Reshaping a nanobody against a pyridoxamine 5'-phosphate oxidase domain protein

The target is a pyridoxamine 5'-phosphate oxidase N-terminal domain-containing protein from Actinomycetes, possibly just one domain of it. The site spans several strands and neighbouring loops, mixing hydrophobic and charged side chains.

Target sequence: MTGTDRARELLGRAPYVLLTTFRRDRTPVGTPVWVAPLGDGRIVLVTGATTGKVKRLRRDPQVLVAPCSARGRPHGRPVDARAVVLDEQDLPRVERALAAKYGWRFRAYGAVERLLERWGRPGHRVAVAVDVTG

Starting nanobody: QVQLVESGGALVQPGGSLRLSCAASGRSISYSAMRWYRQAPGKEREWVAYIPGPGGPPNYEDSVKGRFTISRDDARNTVYLQMNSLKPEDTAVYYCAALVYDNGRYTDYWGQGTQVTVSS

Predicted structure:
């Protein structure tokens, strides 16, 4: 098993992953996220389409990932990865992977997000695939 | 804690070359994302180059692509910036920065800078 394969397994099992994206000036911005393995060696997450992390990923897919606490405290050295926003048609498959890992917690989060949409916040979500490269 | 020390800055003529070094002590930077920045007098600091850890390609600000090369030597705990075809507008203090896992946190450490002057 390669070191990259080991990293993929650890990240896929972790309750939270710290996803570090970079601003145009390469200032690092860390965000704890839920991730699930997709079965093809990648890990996936769902996040709001208009969030800063998505804007940064669309500009530059180079990111860092590490397992972390719920508050974002990393549990080790960052691992290099590429993160790509997936097409809309991939979202249901990614949502199923997250629901399989997190169960009702993921579904409840989606229900709360839909409720908050009535207050003018966009509820549009996108799926992101993360491919560990180091 | 990590200390970063840049060196190699000098006065050079246009078209010349320099190699900057950023040596780290205290902790290994072998898995750290490393960056070079520069700040010219009266200007805001700008990003120049980025090298991820072992798994990704370096990236550069547009005005230095093809002229500057970032590299790392993990055995020496050092990052380099090879600067070729230097222009007067490259005149600046050059800083390196490392995002290091330290004490259960990612901490961004910065060096003190090294002066590069390109003038005839």
């Amino acid at each position: 098993m390669t070191g990259t394969d080991r990293a993929r397994e650890l990240l896929g099992r972790a309750p939270y992953v710290l996803l570090t994206t970079f601003r145009r000036d390469r200032t690092p911005v860390g965000t704890p996220v839920w991730v699930a393995p997709l079965g093809d060696g990648r890990i996936v997450l769902v996040t709001g389409a208009t969030t800063g992390k998505v804007k940064r990923l669309r500009r530059d897919p180079q990111v860092l990932v590490a397992p972390c606490s719920a508050r974002g405290r990393p549990h080790g050295r960052p691992v290099d990865a590429r993160a790509v926003v997936l097409d809309e048609q991939d979202l249901p498959r990614v949502e199923r992977a997250l629901a399989a890992k997190y169960g009702w917690r993921f579904r409840a989060y989606g229900a709360v997000e839909r409720l908050l949409e009535r207050w003018g916040r966009p509820g549009h979500r996108v799926a992101v695939a993360v491919d560990v490269t180091g | 804690q990590v200390q970063l020390v840049e060196s190699g800055g000098a006065l050079v003529q246009p078209g010349g070359s320099l190699r900057l070094s950023c040596a780290a002590s205290g902790r290994s930077i072998s898995y750290s994302a490393m960056r070079w920045y520069r700040q010219a007098p009266g200007k805001e600091r700008e990003w120049v180059a980025y090298i991820p850890g072992p798994g990704g390609p370096p990236n550069y600000e547009d005005s230095v692509k093809g002229r500057f090369t970032i590299s790392r030597d993990d055995a020496r705990n050092t990052v380099y910036l090879q600067m070729n075809s230097l222009k007067p507008e490259d005149t600046a203090v050059y800083y390196c920065a490392a995002l290091v896992y330290d004490n259960g946190r990612y901490t961004d450490y910065w060096g003190q800078g090294t002066q590069v002057t390109v003038s005839s």

All structures and binding effects here are computed, not measured in a laboratory. Numbering runs sequentially along each chain, without an antibody scheme, and residues belong to the nanobody unless marked as the target's. Each round is compared with the working design, the best variant so far.

Round 1: What does Y31→F/P52→K/G53→Y do? In CDR1, Y31 rests against target R77. In CDR2, P52 grazes target Q62 and D80, and G53 makes a backbone hydrogen bond to that aspartate.

Result: The calculation strongly disfavors the trio and gives no reliable binding arrangement. Two large side chains may crowd CDR2, though no change is tested alone.

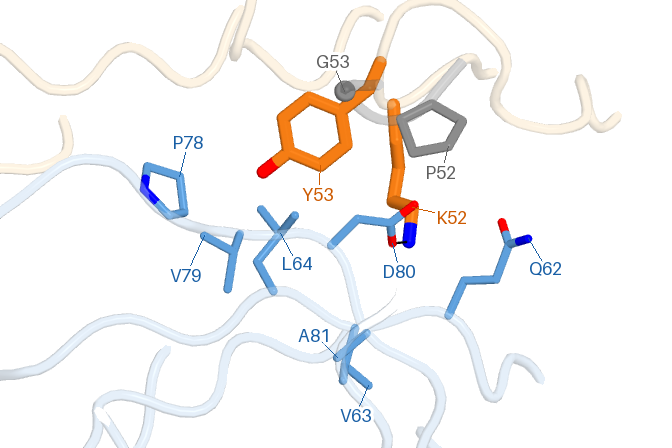
P52→K/G53→Y near target Q62 and D80, with old side chains gray, new ones orange and target residues blue. Dashes in these pictures mark polar contacts in a single prediction; only those that persist from model to model count as bonds in the text.

Round 2: What about P54→S/G56→S? These CDR2 residues only brush target D80 and T133, respectively.

Result: The pair is expected to enhance affinity greatly and enters the working design. S54 sits against target D80, hydrogen bonding through both backbone and side chain. S56 makes no lasting contact, and G55 loses a backbone bond to target T133. The new bonds plausibly help, but either serine could contribute.

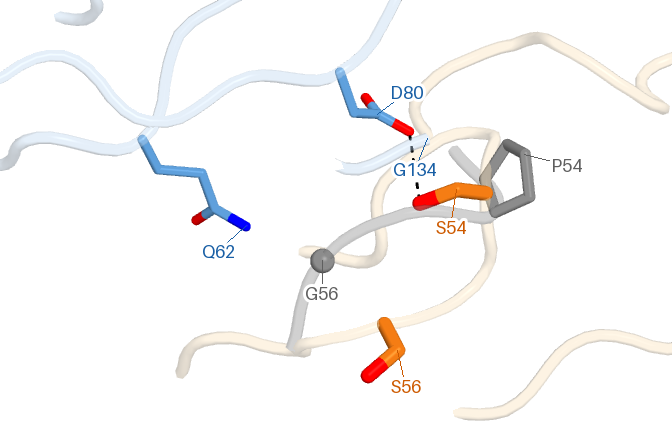
P54→S/G56→S near target Q62, D80 and G134.

Round 3: How does Y101→W/Y106→F fare in CDR3? Y101 lies against target P74, G76 and R77, hydrogen bonding to the proline's backbone. Y106 touches target L18, P74 and P78 and bonds to the backbone of target G76.

Result: A large drop in affinity is expected, and the nanobody cannot be placed reliably. Tryptophan's bulk or the missing hydroxyl at 106 could be responsible.

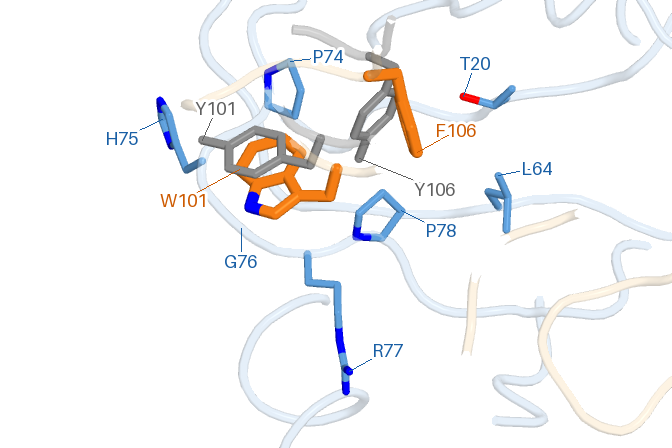
Y101→W/Y106→F beside the target loop from P74 to P78.

Round 4: What happens with P52→F/Y101→F? P52 lightly touches target Q62 and D80, while Y101 lines the target loop around P74.

Result: This pair is heavily disfavored by the calculation, leaving the complex uncertain. Position 101 loses only a hydroxyl, so replacing the compact proline with a large ring seems the likelier cause.

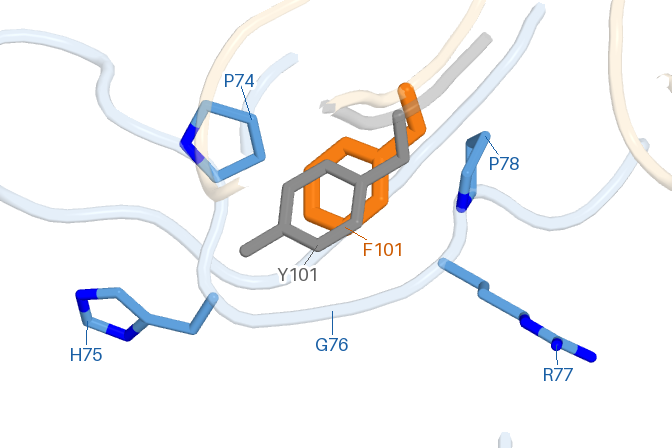
Y101→F near target P74, G76 and R77.

Round 5: And Y101→I alone? It replaces the tyrosine that meets target P74, G76 and R77.

Result: The change is expected to reduce affinity sharply, and no dependable complex emerges. Isoleucine is hydrophobic but branched, which suggests that this loop prefers a flat ring.

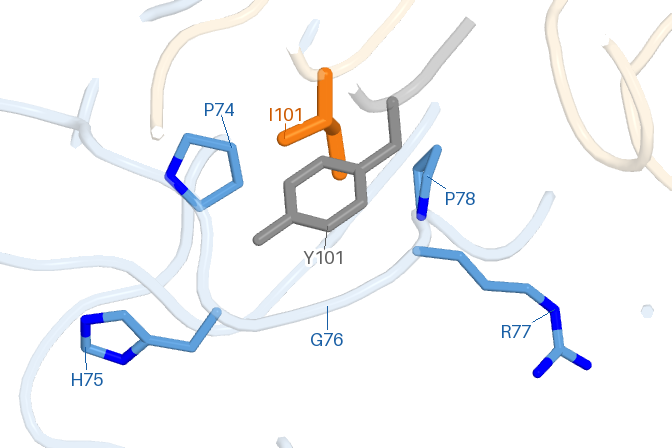
Y101→I beside target residues P74 to P78.

Round 6: What comes of Y31→D/Y101→F/Y106→V? Y31 contacts target R77, and the two CDR3 tyrosines bond to the backbone of target P74 and G76.

Result: The calculation strongly disfavors the set and cannot settle its position. Losing the ring and hydroxyl at 106 is one plausible cause, although the three effects are entangled.

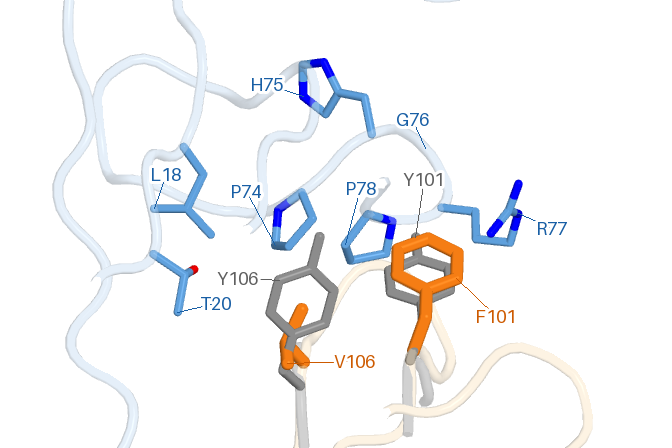
Y101→F/Y106→V near target L18, P74, G76 and P78.

Round 7: How about Y31→L/Y50→D/L99→D? Y31 meets target R77, Y50 in CDR2 lies against target F22, R26 and Q62, and L99 in CDR3 touches target P28.

Result: Predicted affinity falls steeply, with no trustworthy structure. The two aspartates may be costly because they place charges against partly hydrophobic surface.

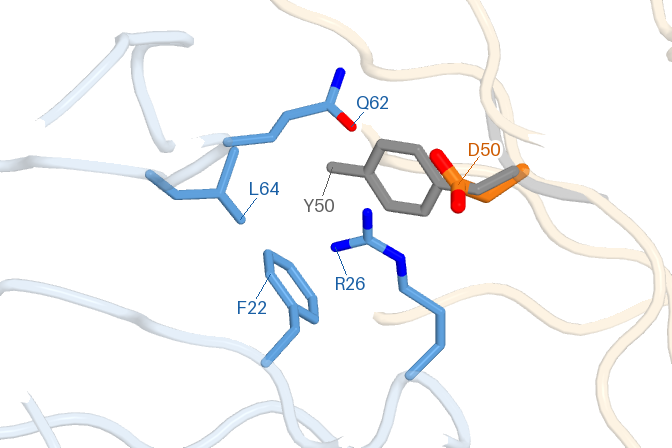
Y50→D, overlaid on the earlier design's pose, near target F22, R26, Q62 and L64.

Round 8: What does L99→F do? The leucine's only steady partner is target P28.

Result: The change is favored by the calculation and carried forward. F99 keeps that contact and reaches target T20 and L64, so the larger ring probably covers this patch more fully. Elsewhere, S54 fits less snugly against target D80, and R105 approaches the similarly charged target R73.

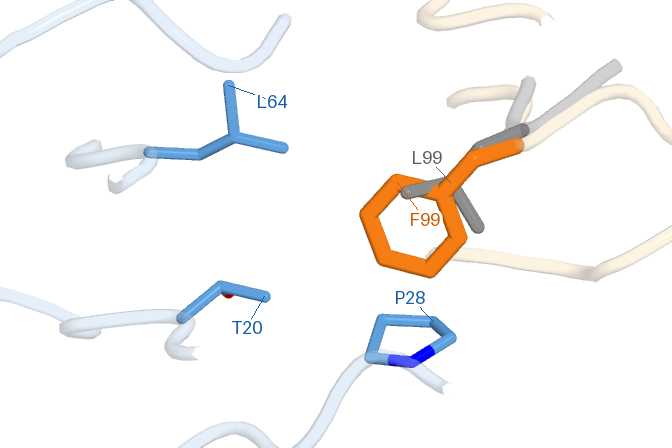
L99→F among target T20, P28 and L64.

Round 9: What follows from Y50→Q/G53→H? Y50 contacts target F22, R26 and Q62, while G53 now only skims target D80.

Result: The pair is expected to reduce affinity greatly, and the binding geometry becomes unclear. Glutamine may lack the needed aromatic surface, or histidine may not fit where glycine does.

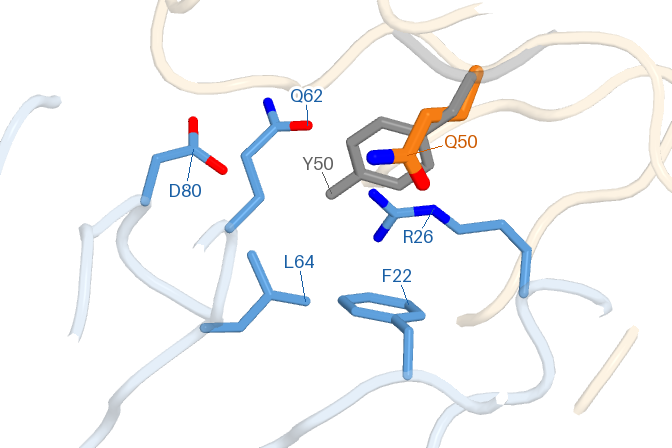
Y50→Q, overlaid on the earlier design's pose, near target F22, R26 and Q62.

Round 10: How does P52→T/Y101→Q compare? P52 sits at the fringe of target Q62 and D80. Y101 covers target P74, G76 and R77, now bonding to the glycine's backbone.

Result: The calculation strongly disfavors it and finds no convincing placement. Losing the ring at 101 would fit round 5, but the proline may matter too.

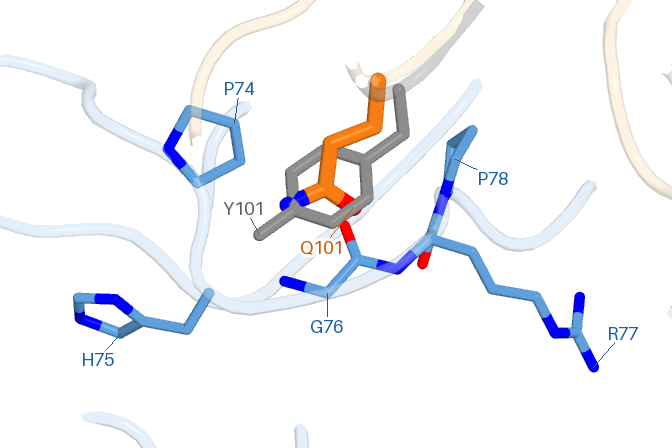
Y101→Q beside target P74, G76 and R77.

Round 11: What about A33→P/N59→L/Y101→F? A33 in CDR1 has no regular partner, N59 in CDR2 hydrogen bonds to target D60, and Y101 lies along the target loop, bonded to its G76.

Result: Together they are expected to enhance affinity, and all three join the working design. P33 meets target L64, L59 and P57 rest against target Q62, and F101 keeps the loop contacts without the hydrogen bond. Y50 loses touch with target Q62, and F99 with target T20. Added nonpolar contact may outweigh the lost bonds, though no single change can take the credit.

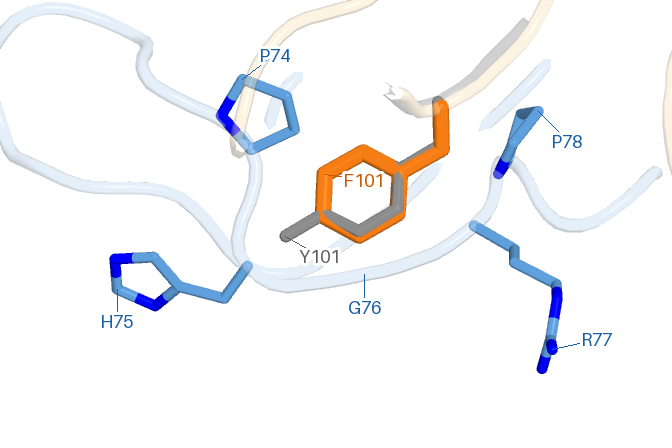
Y101→F along the target loop from P74 to P78.

Round 12: What does Y106→V do by itself? Y106 contacts target L18, P74, R77 and P78 and bonds to the backbone of target G76.

Result: Expected affinity drops sharply, and the model offers no reliable complex. Valine probably cannot span this surface, and it has no hydroxyl to bond with.

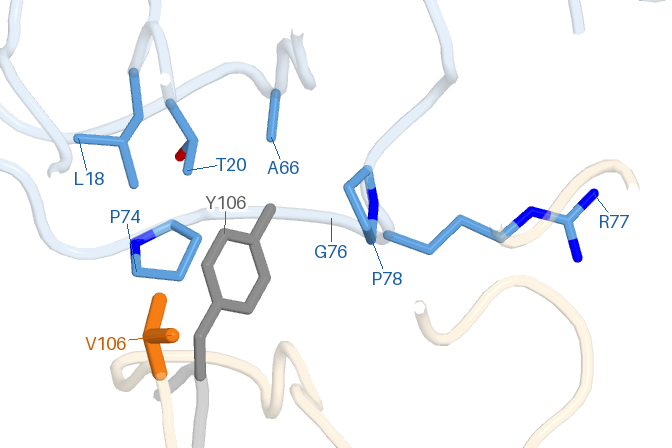
Y106→V near target L18, P74, G76 and P78.

Round 13: And S54→L? The serine holds target D80 through backbone and side-chain hydrogen bonds.

Result: Leucine is strongly disfavored by the calculation. It keeps the backbone bond and touches target G134, while S56 gains a bond to target T133 and P57 loses its packing against target Q62. The side-chain bond to target D80 is gone, suggesting that serine's hydroxyl matters more than these new contacts.

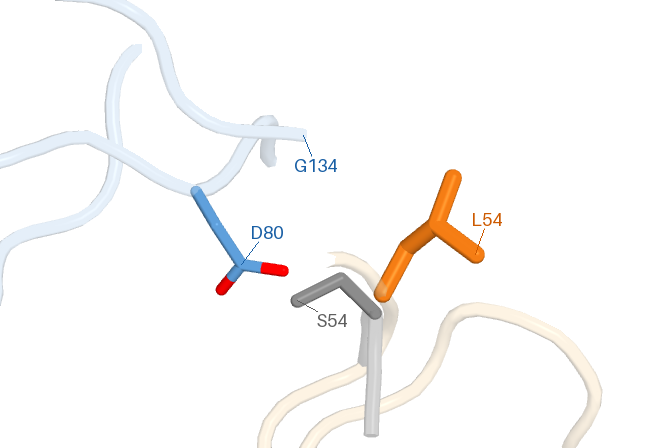
S54→L near target D80 and G134.

Round 14: What happens with Y31→D/G104→I/R105→Q? Y31 leans on target R77. In CDR3, G104 brushes target R73 and P74, and R105 just reaches the latter.

Result: The set is expected to reduce affinity, even though D31 stays against target R77 and forms a salt bridge with it. I104 and Q105 remain peripheral. The contacts do not explain the decline.

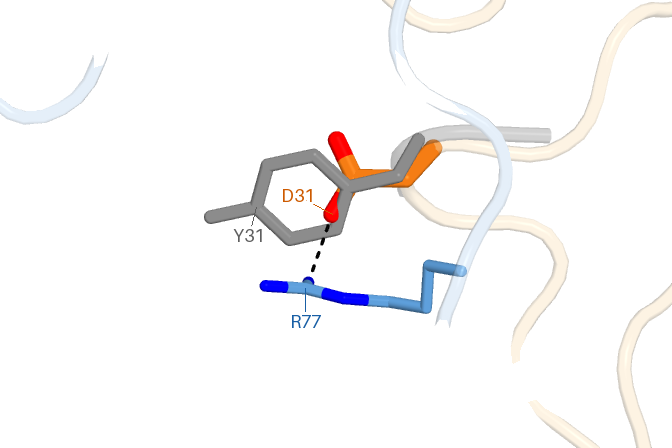
Y31→D beside target R77.

Round 15: How does P52→Q fare? The proline makes only glancing contact with target Q62 and D80.

Result: The calculation disfavors it. Q52 bonds to the backbone of target V63 and lies against target D80, but P57 no longer nestles against target Q62. Proline may be more useful for shaping CDR2 than glutamine is for adding contacts.

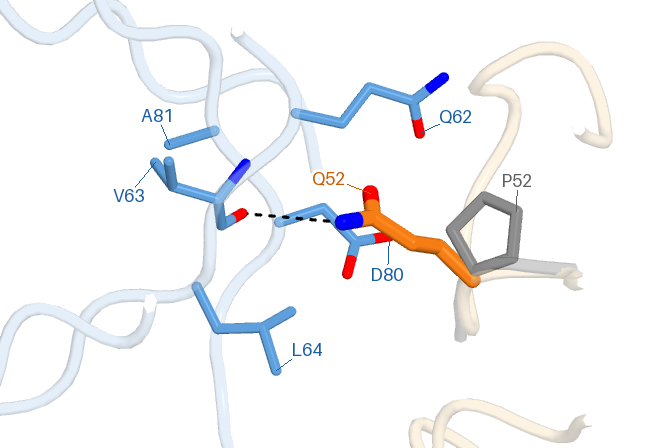
P52→Q near target Q62, V63 and D80.

Round 16: What comes of F101→T/G104→M? F101 covers target P74, G76 and R77, while G104 grazes target R73 and P74.

Result: A large loss of affinity is predicted, with no clear binding arrangement. The missing ring is again the likely cause, although methionine could also disturb CDR3.

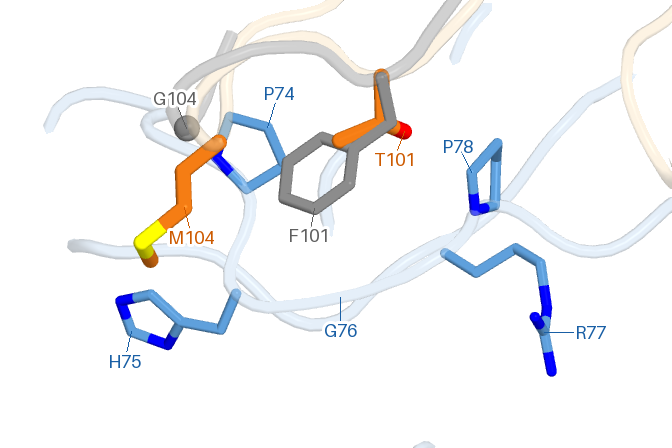
F101→T/G104→M beside target residues P74 to P78.

The best design overall is that of round 11, carrying A33→P/P54→S/G56→S/N59→L/L99→F/Y101→F. The calculation strongly favors it over the start and models its interface with confidence.

Final sequence: QVQLVESGGALVQPGGSLRLSCAASGRSISYSPMRWYRQAPGKEREWVAYIPGSGSPPLYEDSVKGRFTISRDDARNTVYLQMNSLKPEDTAVYYCAAFVFDNGRYTDYWGQGTQVTVSS

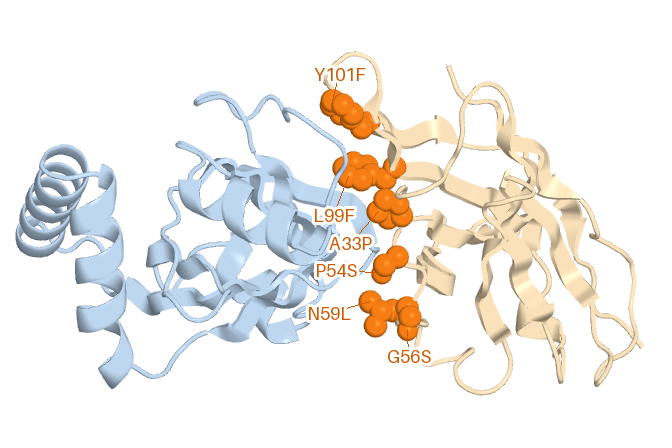
The final complex, with the target pale blue, the nanobody pale orange and side chains that differ from the start as orange spheres.

For this target, the predictions favor an aromatic CDR3: phenylalanine at 99 against target P28 and L64, phenylalanine or tyrosine at 101 along target P74, G76 and R77, and tyrosine at 106 bonding to that loop's backbone. In CDR2, they favor serine at 54 for its hydrogen bonds to target D80, and proline at 52, probably for loop shape.

P33 against target L64 and L59 against target Q62 are favored as part of a combination. Y31 on target R77 and Y50 on target F22 and R26 also look worth keeping, though neither is changed alone. R35, Y37 and W47 hold the target's D25 and R26 region and remain untested.

The predictions argue against aliphatic replacements for the rings at 101 and 106, and against leucine at 54. Less certainly, they discourage bulk at 53 and acidic side chains at 50 and 99. An added hydrogen bond or salt bridge does not guarantee better predicted affinity, so weigh each new contact against what the old residue provides.